# Editing a minibinder against a cupin domain

The surface this binder covers, on a cupin domain-containing protein from Alphaproteobacteria, is mostly loops dotted with prolines and glycines, bordered by a few strand residues. The binder is a helical protein of 93 residues.

Target sequence: MANPDTTPVKCTRLYADPAGESHFEEIEFELSSVQYAPPAPALDISEPTAATSFFWLRFPRDWTDAAHPSPRRQLFIVIEGKVEGWTSGGETRVFGPGDRLLMEDTSGKGHGARPLQGDALAIVVVLQ

Starting binder: SNVNTEGFNPKEQRLLREAYELYKEVMAHAEENGQPDDMAQNTFLVAFGFDLFMGGLSPEDQLAALRQGAENVGVDPEVLKPHEDALEAEIAR

Modelled complex:
């Protein structure tokens, strides 16, 4: 009954409010001890999220966005370089290697992005 | 079934039928939240265009399907034009 001291996985979430403005918020994924591959010992895993596909995405150094909503729910993970993202209201965040963004602004005005200081490489996982 | 899919292969026909359902969902959400029609139509075109791309269609086939899907639901030509221009540029590359 005592709660073990586990560190959840933090993630930035991008979402659209009912008026169509996009926003960032912080979310957390709780981890649970699970032996999902016996005989290997248990690992801490999150609740699985269904996904359909993934692709690699490279931003060339001078690429710049026109604002758009996310076409689907997507998990965006920066692998190399840095990406600046902004909401419809102008709030900005910088994502570097290992940072992740859950993109759920699937309606409204959307967001924009650009690479900083050279090319950036990311993986995009399309969610169900 | 009032969705026109004439001249398209079976995969494209499924995408066009799914686009019709997607449009209904997008426009219902927009009406519920008081969003302008042009914003909602753009949301639809972004999502539908992504589905065409993920379907593995050539840019030419994407453009043909995009036009038919937009026609099936009555997208404003001025809202559609930037999406057409982007695909035209890709075709010309």
């Amino acid at each position: 009954m005592a709660n073990p001291d586990t560190t959840p996985v933090k993630c930035t979430r991008l979402y659209a409010d009912p008026a169509g403005e996009s926003h960032f918020e912080e979310i957390e994924f709780e981890l649970s001890s699970v032996q999902y591959a016996p005989p290997a010992p248990a690992l801490d895993i999150s609740e699985p999220t269904a996904a359909t596909s993934f692709f690699w995405l490279r931003f060339p150094r001078d690429w710049t966005d026109a604002a758009h909503p996310s076409p689907r729910r997507q998990l965006f993970i920066v692998i190399e370089g840095k990406v600046e993202g902004w909401t419809s209201g102008g709030e900005t965040r910088v994502f570097g290697p290992g940072d992740r963004l859950l993109m759920e602004d699937t309606s409204g005005k959307g967001h924009g992005a650009r690479p900083l200081q050279g090319d950036a490489l990311a993986i995009v996982v399309v969610l169900q | 079934s009032n969705v026109n899919t004439e001249g398209f292969n079976p995969k494209e026909q499924r995408l066009l039928r799914e686009a019709y359902e997607l449009y209904k969902e997008v426009m219902a959400h927009a009406e519920e939240n008081g969003q302008p029609d042009d914003m909602a139509q753009n949301t639809f075109l972004v999502a539908f265009g992504f589905d065409l791309f993920m379907g593995g269609l050539s840019p030419e086939d994407q453009l043909a399907a995009l036009r038919q899907g937009a026609e099936n639901v009555g997208v404003d030509p001025e809202v559609l034009k930037p999406h057409e221009d982007a695909l035209e540029a890709e075709i010309a590359r």

Each step edits the incumbent, the best design so far, and is compared with it. Every structure and every effect on binding comes from a computer's assessment of a modelled interface, and none is measured.

## Step 1: p.Thr43Ile

Q: What does isoleucine do at position 43, in the binder's second helix?

A: Predicted affinity falls sharply. Thr43 rests against the target's Ser107, whereas the variant cannot be placed with confidence. Isoleucine is larger and lacks a hydroxyl, which may suit this polar loop poorly.

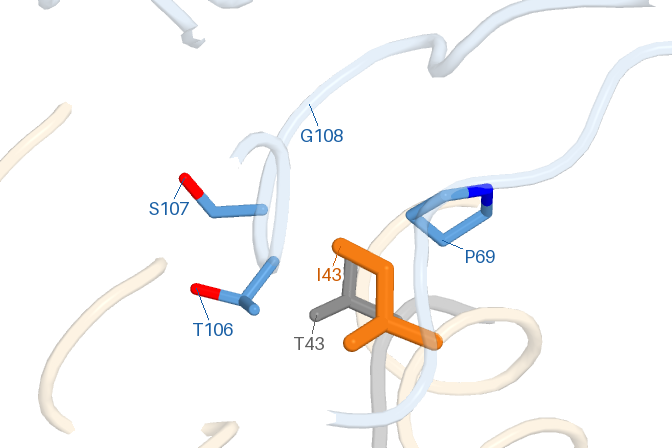
Close-up of p.Thr43Ile near Pro69, Thr106, Ser107 and Gly108, with the old side chain gray, the new one orange and target residues blue. These views use one predicted model apiece and draw its polar contacts as dashes; only those that persist from model to model count as bonds in the text.

## Step 2: p.Gln35Asp

Q: Can aspartate stand in for the glutamine in the binder's loop?

A: Predicted affinity falls. Gln35 hydrogen-bonds to the backbone of target Pro18, and with aspartate the binding pose becomes uncertain. The shorter, negatively charged side chain probably cannot reproduce that bond.

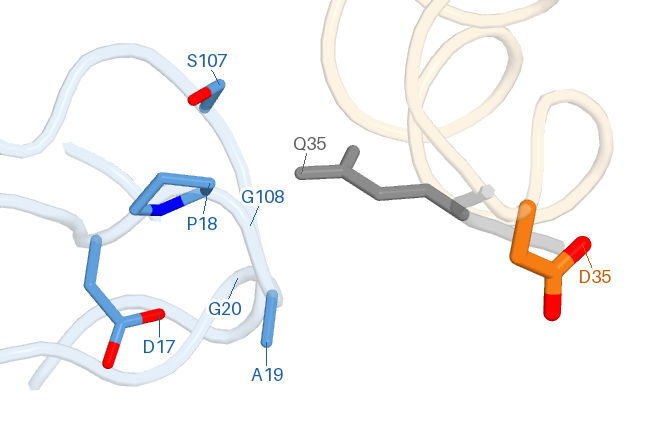
The p.Gln35Asp variant laid onto the earlier pose, near target Asp17, Pro18 and Ala19.

## Step 3: p.Asn33Ser + p.Val46Met

Q: What follows from shrinking a side chain in helix 1 and lengthening one in helix 2?

A: The pair makes predicted affinity fall. Asn33 lies against target Pro18, and Val46 against target Pro69 and Pro71. The variant has no dependable pose, and either edit could be responsible.

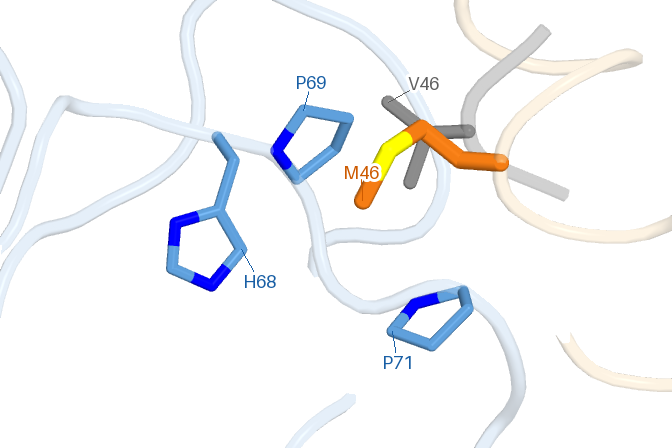
The p.Val46Met edit beside target His68, Pro69 and Pro71.

## Step 4: p.Asn33Tyr + p.Asp51Gln

Q: How does the binder take a new aromatic ring and the removal of a charge?

A: Predicted affinity falls steeply. Asn33 touches target Pro18, and Asp51 forms a salt bridge with target Arg72. Neutral glutamine cannot make that bridge, but the tyrosine may also matter, and the modelled complex is too uncertain to tell.

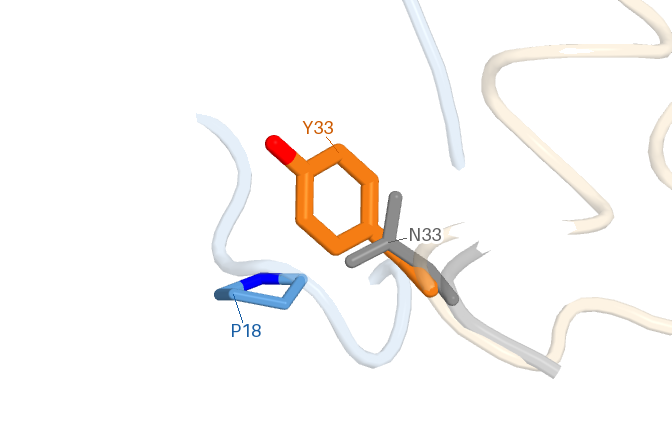
The p.Asn33Tyr edit near target Pro18, with the variant laid onto the earlier pose.

## Step 5: p.Val46Gln

Q: What if position 46 becomes polar?

A: There is a large fall in predicted affinity, and no trustworthy pose emerges. Compact, nonpolar valine seems a better partner for the rings of target Pro69 and Pro71 than a flexible amide.

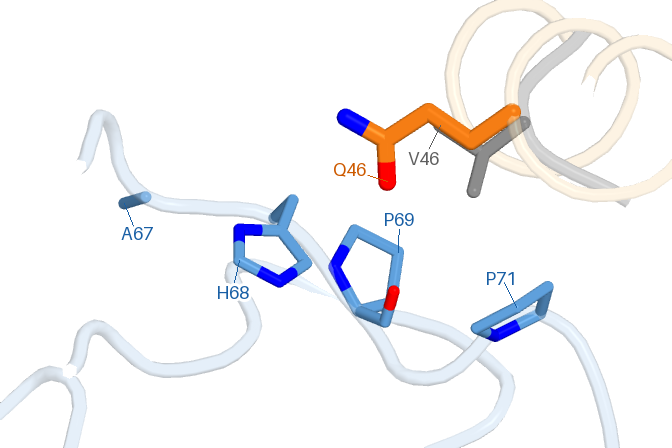
The p.Val46Gln edit among target Ala67, His68, Pro69 and Pro71.

## Step 6: p.Ala47Gly

Q: Does the methyl group of the binder's Ala47 matter?

A: Predicted affinity holds about steady. Alanine and glycine both only graze target Pro71, so the methyl appears to contribute little. The starting design remains the incumbent.

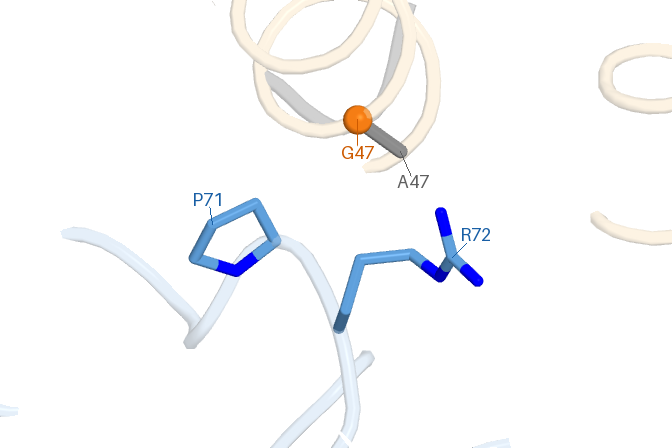
The p.Ala47Gly edit near target Pro71 and Arg72.

## Step 7: p.Phe50Trp

Q: What does a larger ring do at binder position 50?

A: Predicted affinity falls a long way. Phe50 nestles among the target's Phe55, Pro71, Arg72 and Val126. With tryptophan the placement is unreliable, perhaps because its double ring is too bulky for that space.

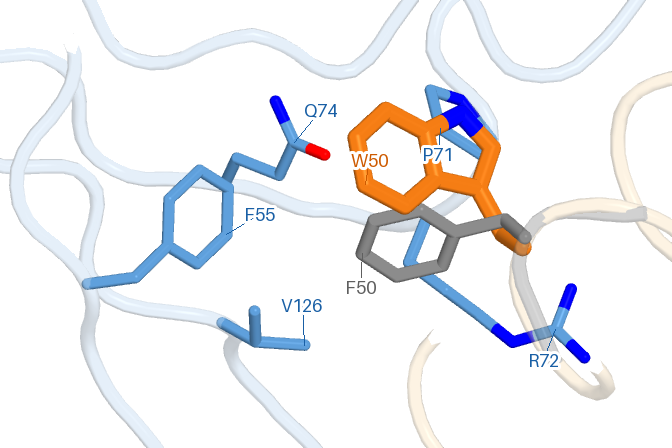
The p.Phe50Trp variant laid onto the earlier pose, near target Phe55, Pro71, Arg72 and Val126.

## Step 8: p.Glu90Ala

Q: What comes of trimming a glutamate in the binder's fourth helix?

A: Predicted affinity rises, and this becomes the incumbent. Neither glutamate nor alanine has lasting contact with the target here, so the contacts do not explain the gain.

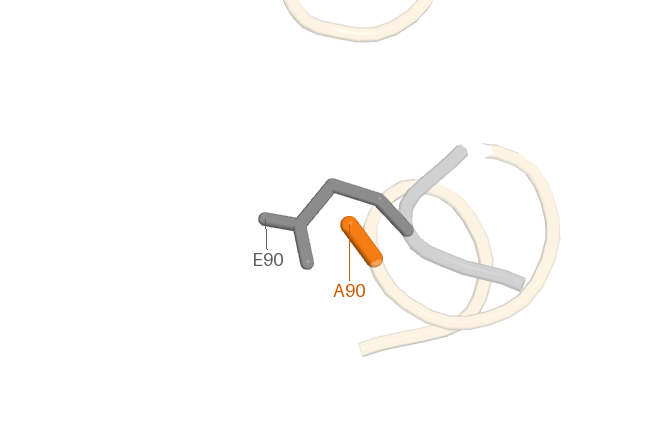
Close-up of p.Glu90Ala, with no target residue near enough to draw.

## Step 9: p.Ala47Lys

Q: How does a long, positive side chain fare at position 47?

A: Predicted affinity rises, and the edit is carried forward. Alanine only brushes target Pro71 and Arg72. Lysine lies along Pro71 and hydrogen-bonds to the backbones of Pro71 and Thr106, while binder Thr43 gains contact with target Pro69. Lysine's reach and its amino group, a natural partner for backbone carbonyls, likely account for the improvement.

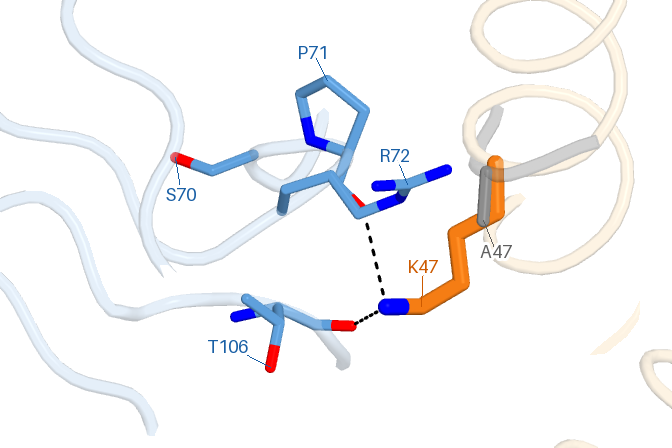
The p.Ala47Lys edit among target Ser70, Pro71, Arg72 and Thr106.

## Step 10: p.Met39Ile + p.Val46Pro

Q: What happens with isoleucine and proline together in helix 2?

A: Predicted affinity falls heavily. Ile39 keeps methionine's contacts with target Gly108 and Lys109, but Pro46 holds only Pro69 and loses Pro71. Binder Thr43 trades its Pro69 contact for a hydrogen bond to the Gly108 backbone. Proline may distort the helix, though neither edit is tested alone.

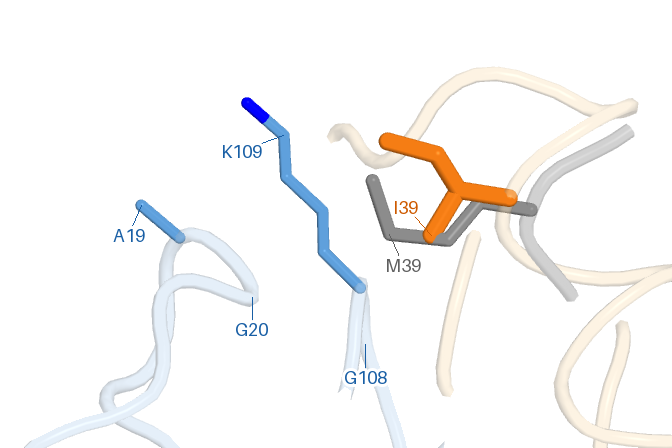
The p.Met39Ile edit near target Ala19, Gly20, Gly108 and Lys109.

## Step 11: p.Phe50Tyr + p.Asp51Phe

Q: What about tyrosine and phenylalanine side by side in helix 2?

A: The result is a steep fall in predicted affinity. Tyr50 still meets target Pro71 and Arg72 but loses Phe55 and Val126. Phe51 gives up the Arg72 salt bridge and finds no stable partner. Both losses could contribute.

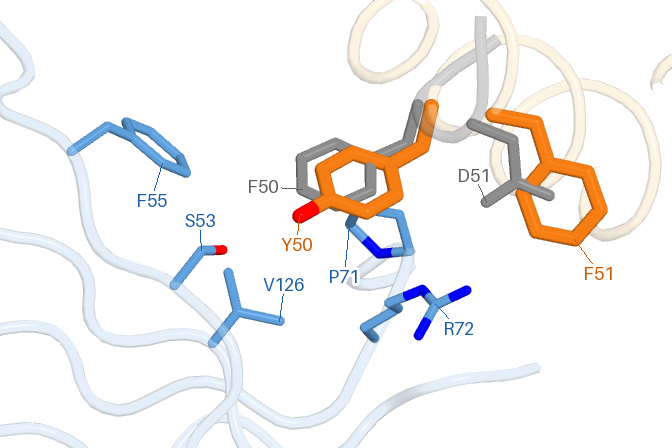
The p.Phe50Tyr + p.Asp51Phe edits near target Phe55, Pro71, Arg72 and Val126.

## Step 12: p.Lys47Glu

Q: What does reversing the charge at position 47 do?

A: Predicted affinity falls sharply. Glutamate still leans on target Pro71, but the hydrogen bonds to the Pro71 and Thr106 backbones vanish. A carboxylate cannot donate to carbonyls, which suggests that lysine's tip matters beyond its length.

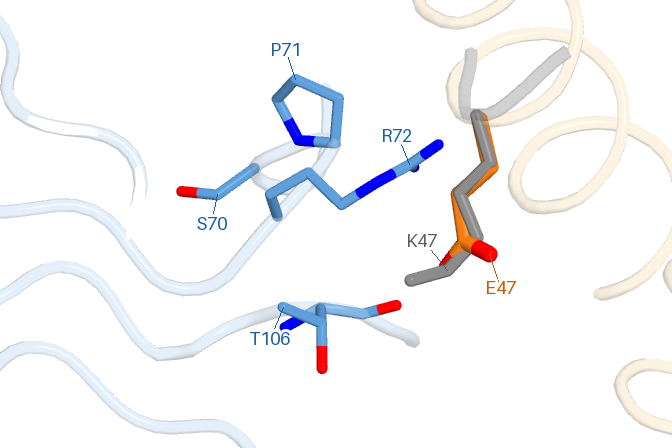
The p.Lys47Glu edit beside target Pro71, Arg72 and Thr106.

## Step 13: p.Val46Lys

Q: And lysine one position earlier?

A: Here predicted affinity falls. Lys46 keeps valine's contacts with target Pro69 and Pro71 and adds His68, so lost contacts are not the explanation. As with glutamine, a long side chain with a polar end may suit the prolines less well.

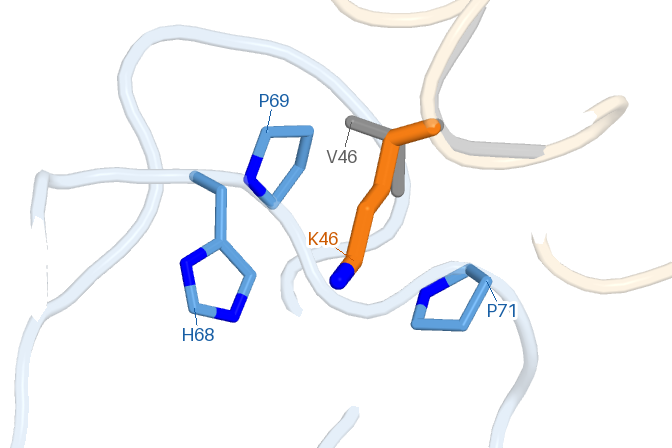
The p.Val46Lys edit beside target His68, Pro69 and Pro71.

## Step 14: p.Met39Gln + p.Phe50Leu

Q: Can glutamine and leucine take over these two helix 2 positions?

A: Predicted affinity falls by a wide margin, and the pose is left in doubt. Met39 ordinarily covers target Gly108 and Lys109, while Phe50 fills the space by target Phe55 and Pro71. Added polarity at one site or the missing ring at the other could be the cause.

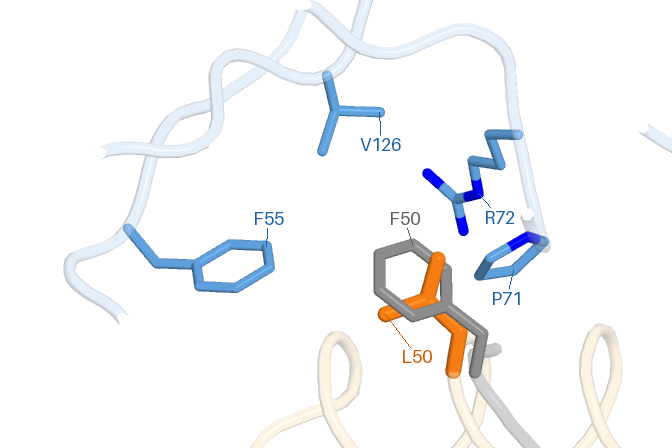
The p.Phe50Leu edit near target Phe55, Pro71, Arg72 and Val126.

## Step 15: p.His29Phe + p.Phe53Trp

Q: What follows from swapping rings in both helix 1 and helix 2?

A: Predicted affinity rises, and both edits join the incumbent. His29 hardly reaches target Ser107, whereas Phe29 sits against it. The binder's Phe53 has no consistent partner, but Trp53 meets target Phe55. The larger rings plausibly close gaps, although the credit cannot be divided.

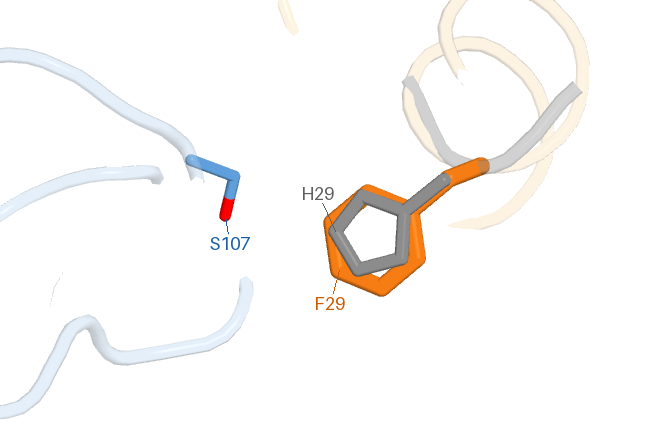
The p.His29Phe edit next to target Ser107.

## Step 16: p.Asp51Tyr

Q: How does tyrosine alone do at binder position 51?

A: A large fall in predicted affinity follows. The salt bridge to target Arg72 disappears, and tyrosine makes no steady contact in return. This single edit points to a need for negative charge, consistent with the glutamine and phenylalanine variants.

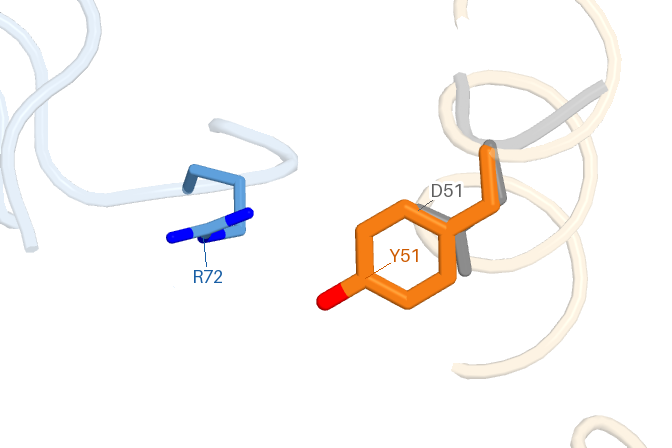
The p.Asp51Tyr edit next to target Arg72.

## Step 17: p.Met39Asn

Q: What if position 39 becomes short and polar?

A: Predicted affinity falls. Methionine spans target Gly108 and Lys109, while asparagine just skims Lys109, and binder Val46 also slips off target Pro69. A long, nonpolar side chain seems to cover this loop best.

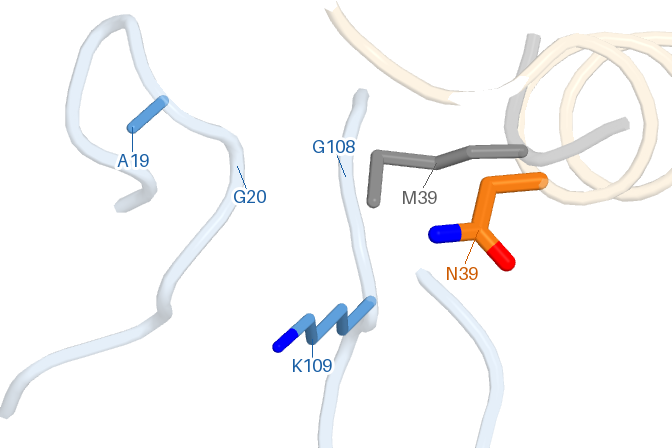
The p.Met39Asn edit near target Gly108 and Lys109.

## Step 18: p.Gln35Trp

Q: What does tryptophan do in the binder's loop?

A: Predicted affinity falls steeply. Trp35 keeps the hydrogen bond to the target's Pro18 backbone and adds contacts with Gly20, Ser107 and Gly108, while binder Thr43 gains a bond to the Gly108 backbone. However, binder Phe29 leaves Ser107, and Lys47 loses its bond to Pro71. The bulky ring may nudge the binder out of a better arrangement.

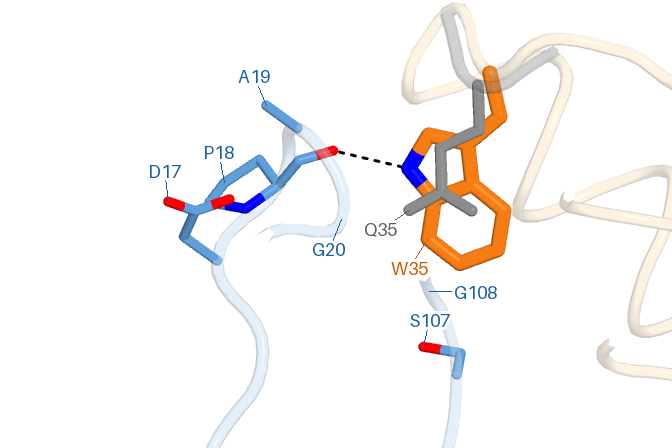
The p.Gln35Trp edit among target Pro18, Gly20, Ser107 and Gly108.

## Step 19: p.Met54Asn

Q: What does asparagine do at binder position 54?

A: Predicted affinity falls a great deal, and the binder has no convincing placement. Met54 only brushes the target's Ser53, so its contacts do not account for a loss this large.

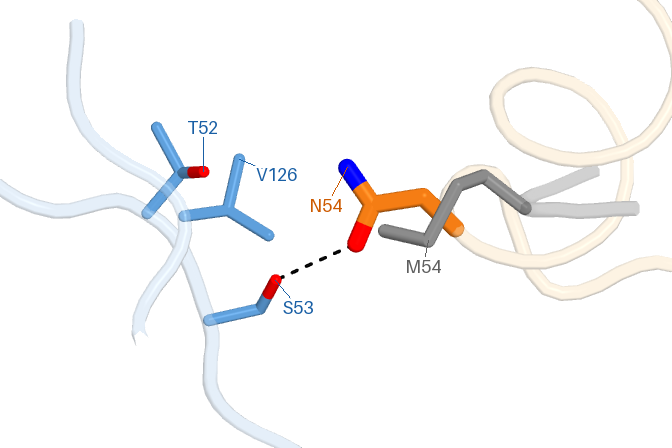
The p.Met54Asn edit near target Thr52, Ser53 and Val126.

## The final design

The best design is the incumbent from step 15, carrying p.His29Phe + p.Ala47Lys + p.Phe53Trp + p.Glu90Ala. Its interface is modelled with confidence, and its predicted affinity is far above that of the start.

Final binder: SNVNTEGFNPKEQRLLREAYELYKEVMAFAEENGQPDDMAQNTFLVKFGFDLWMGGLSPEDQLAALRQGAENVGVDPEVLKPHEDALEAAIAR

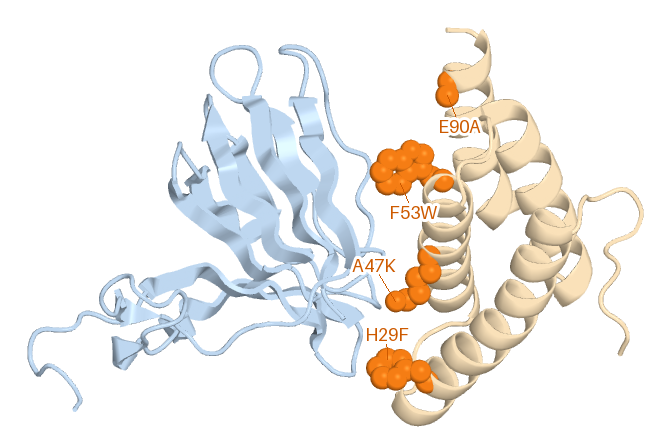
The whole final complex, with the target pale blue, the binder pale orange and side chains that differ from the start as orange spheres.

## What this target wants

The predictions favor an interface carried by helix 2, with two polar anchors: binder Lys47 bonding to the backbones of target Pro71 and Thr106, and binder Asp51 pairing with target Arg72. Around them, they favor close fits: nonpolar Met39 over target Gly108 and Lys109, small Thr43 by Pro69 and Ser107, compact Val46 on Pro69 and Pro71, and Phe50 against Phe55, Pro71 and Arg72.

Further out, the favored binder keeps Gln35 and Asn33 at target Pro18, though Asn33 is never edited alone. Binder Phe29 and Trp53 help as a pair, reaching target Ser107 and Phe55. Ala90 and Met54 are preferred for reasons the contacts leave open.

The predictions argue against negative charge at binder position 47, losing it at 51, polar replacements at 39, 46 or 54, aspartate at 35, and extra bulk at 35, 43 or 50. Added contacts can come with lower predicted affinity, so check what each edit disturbs as well as what it touches.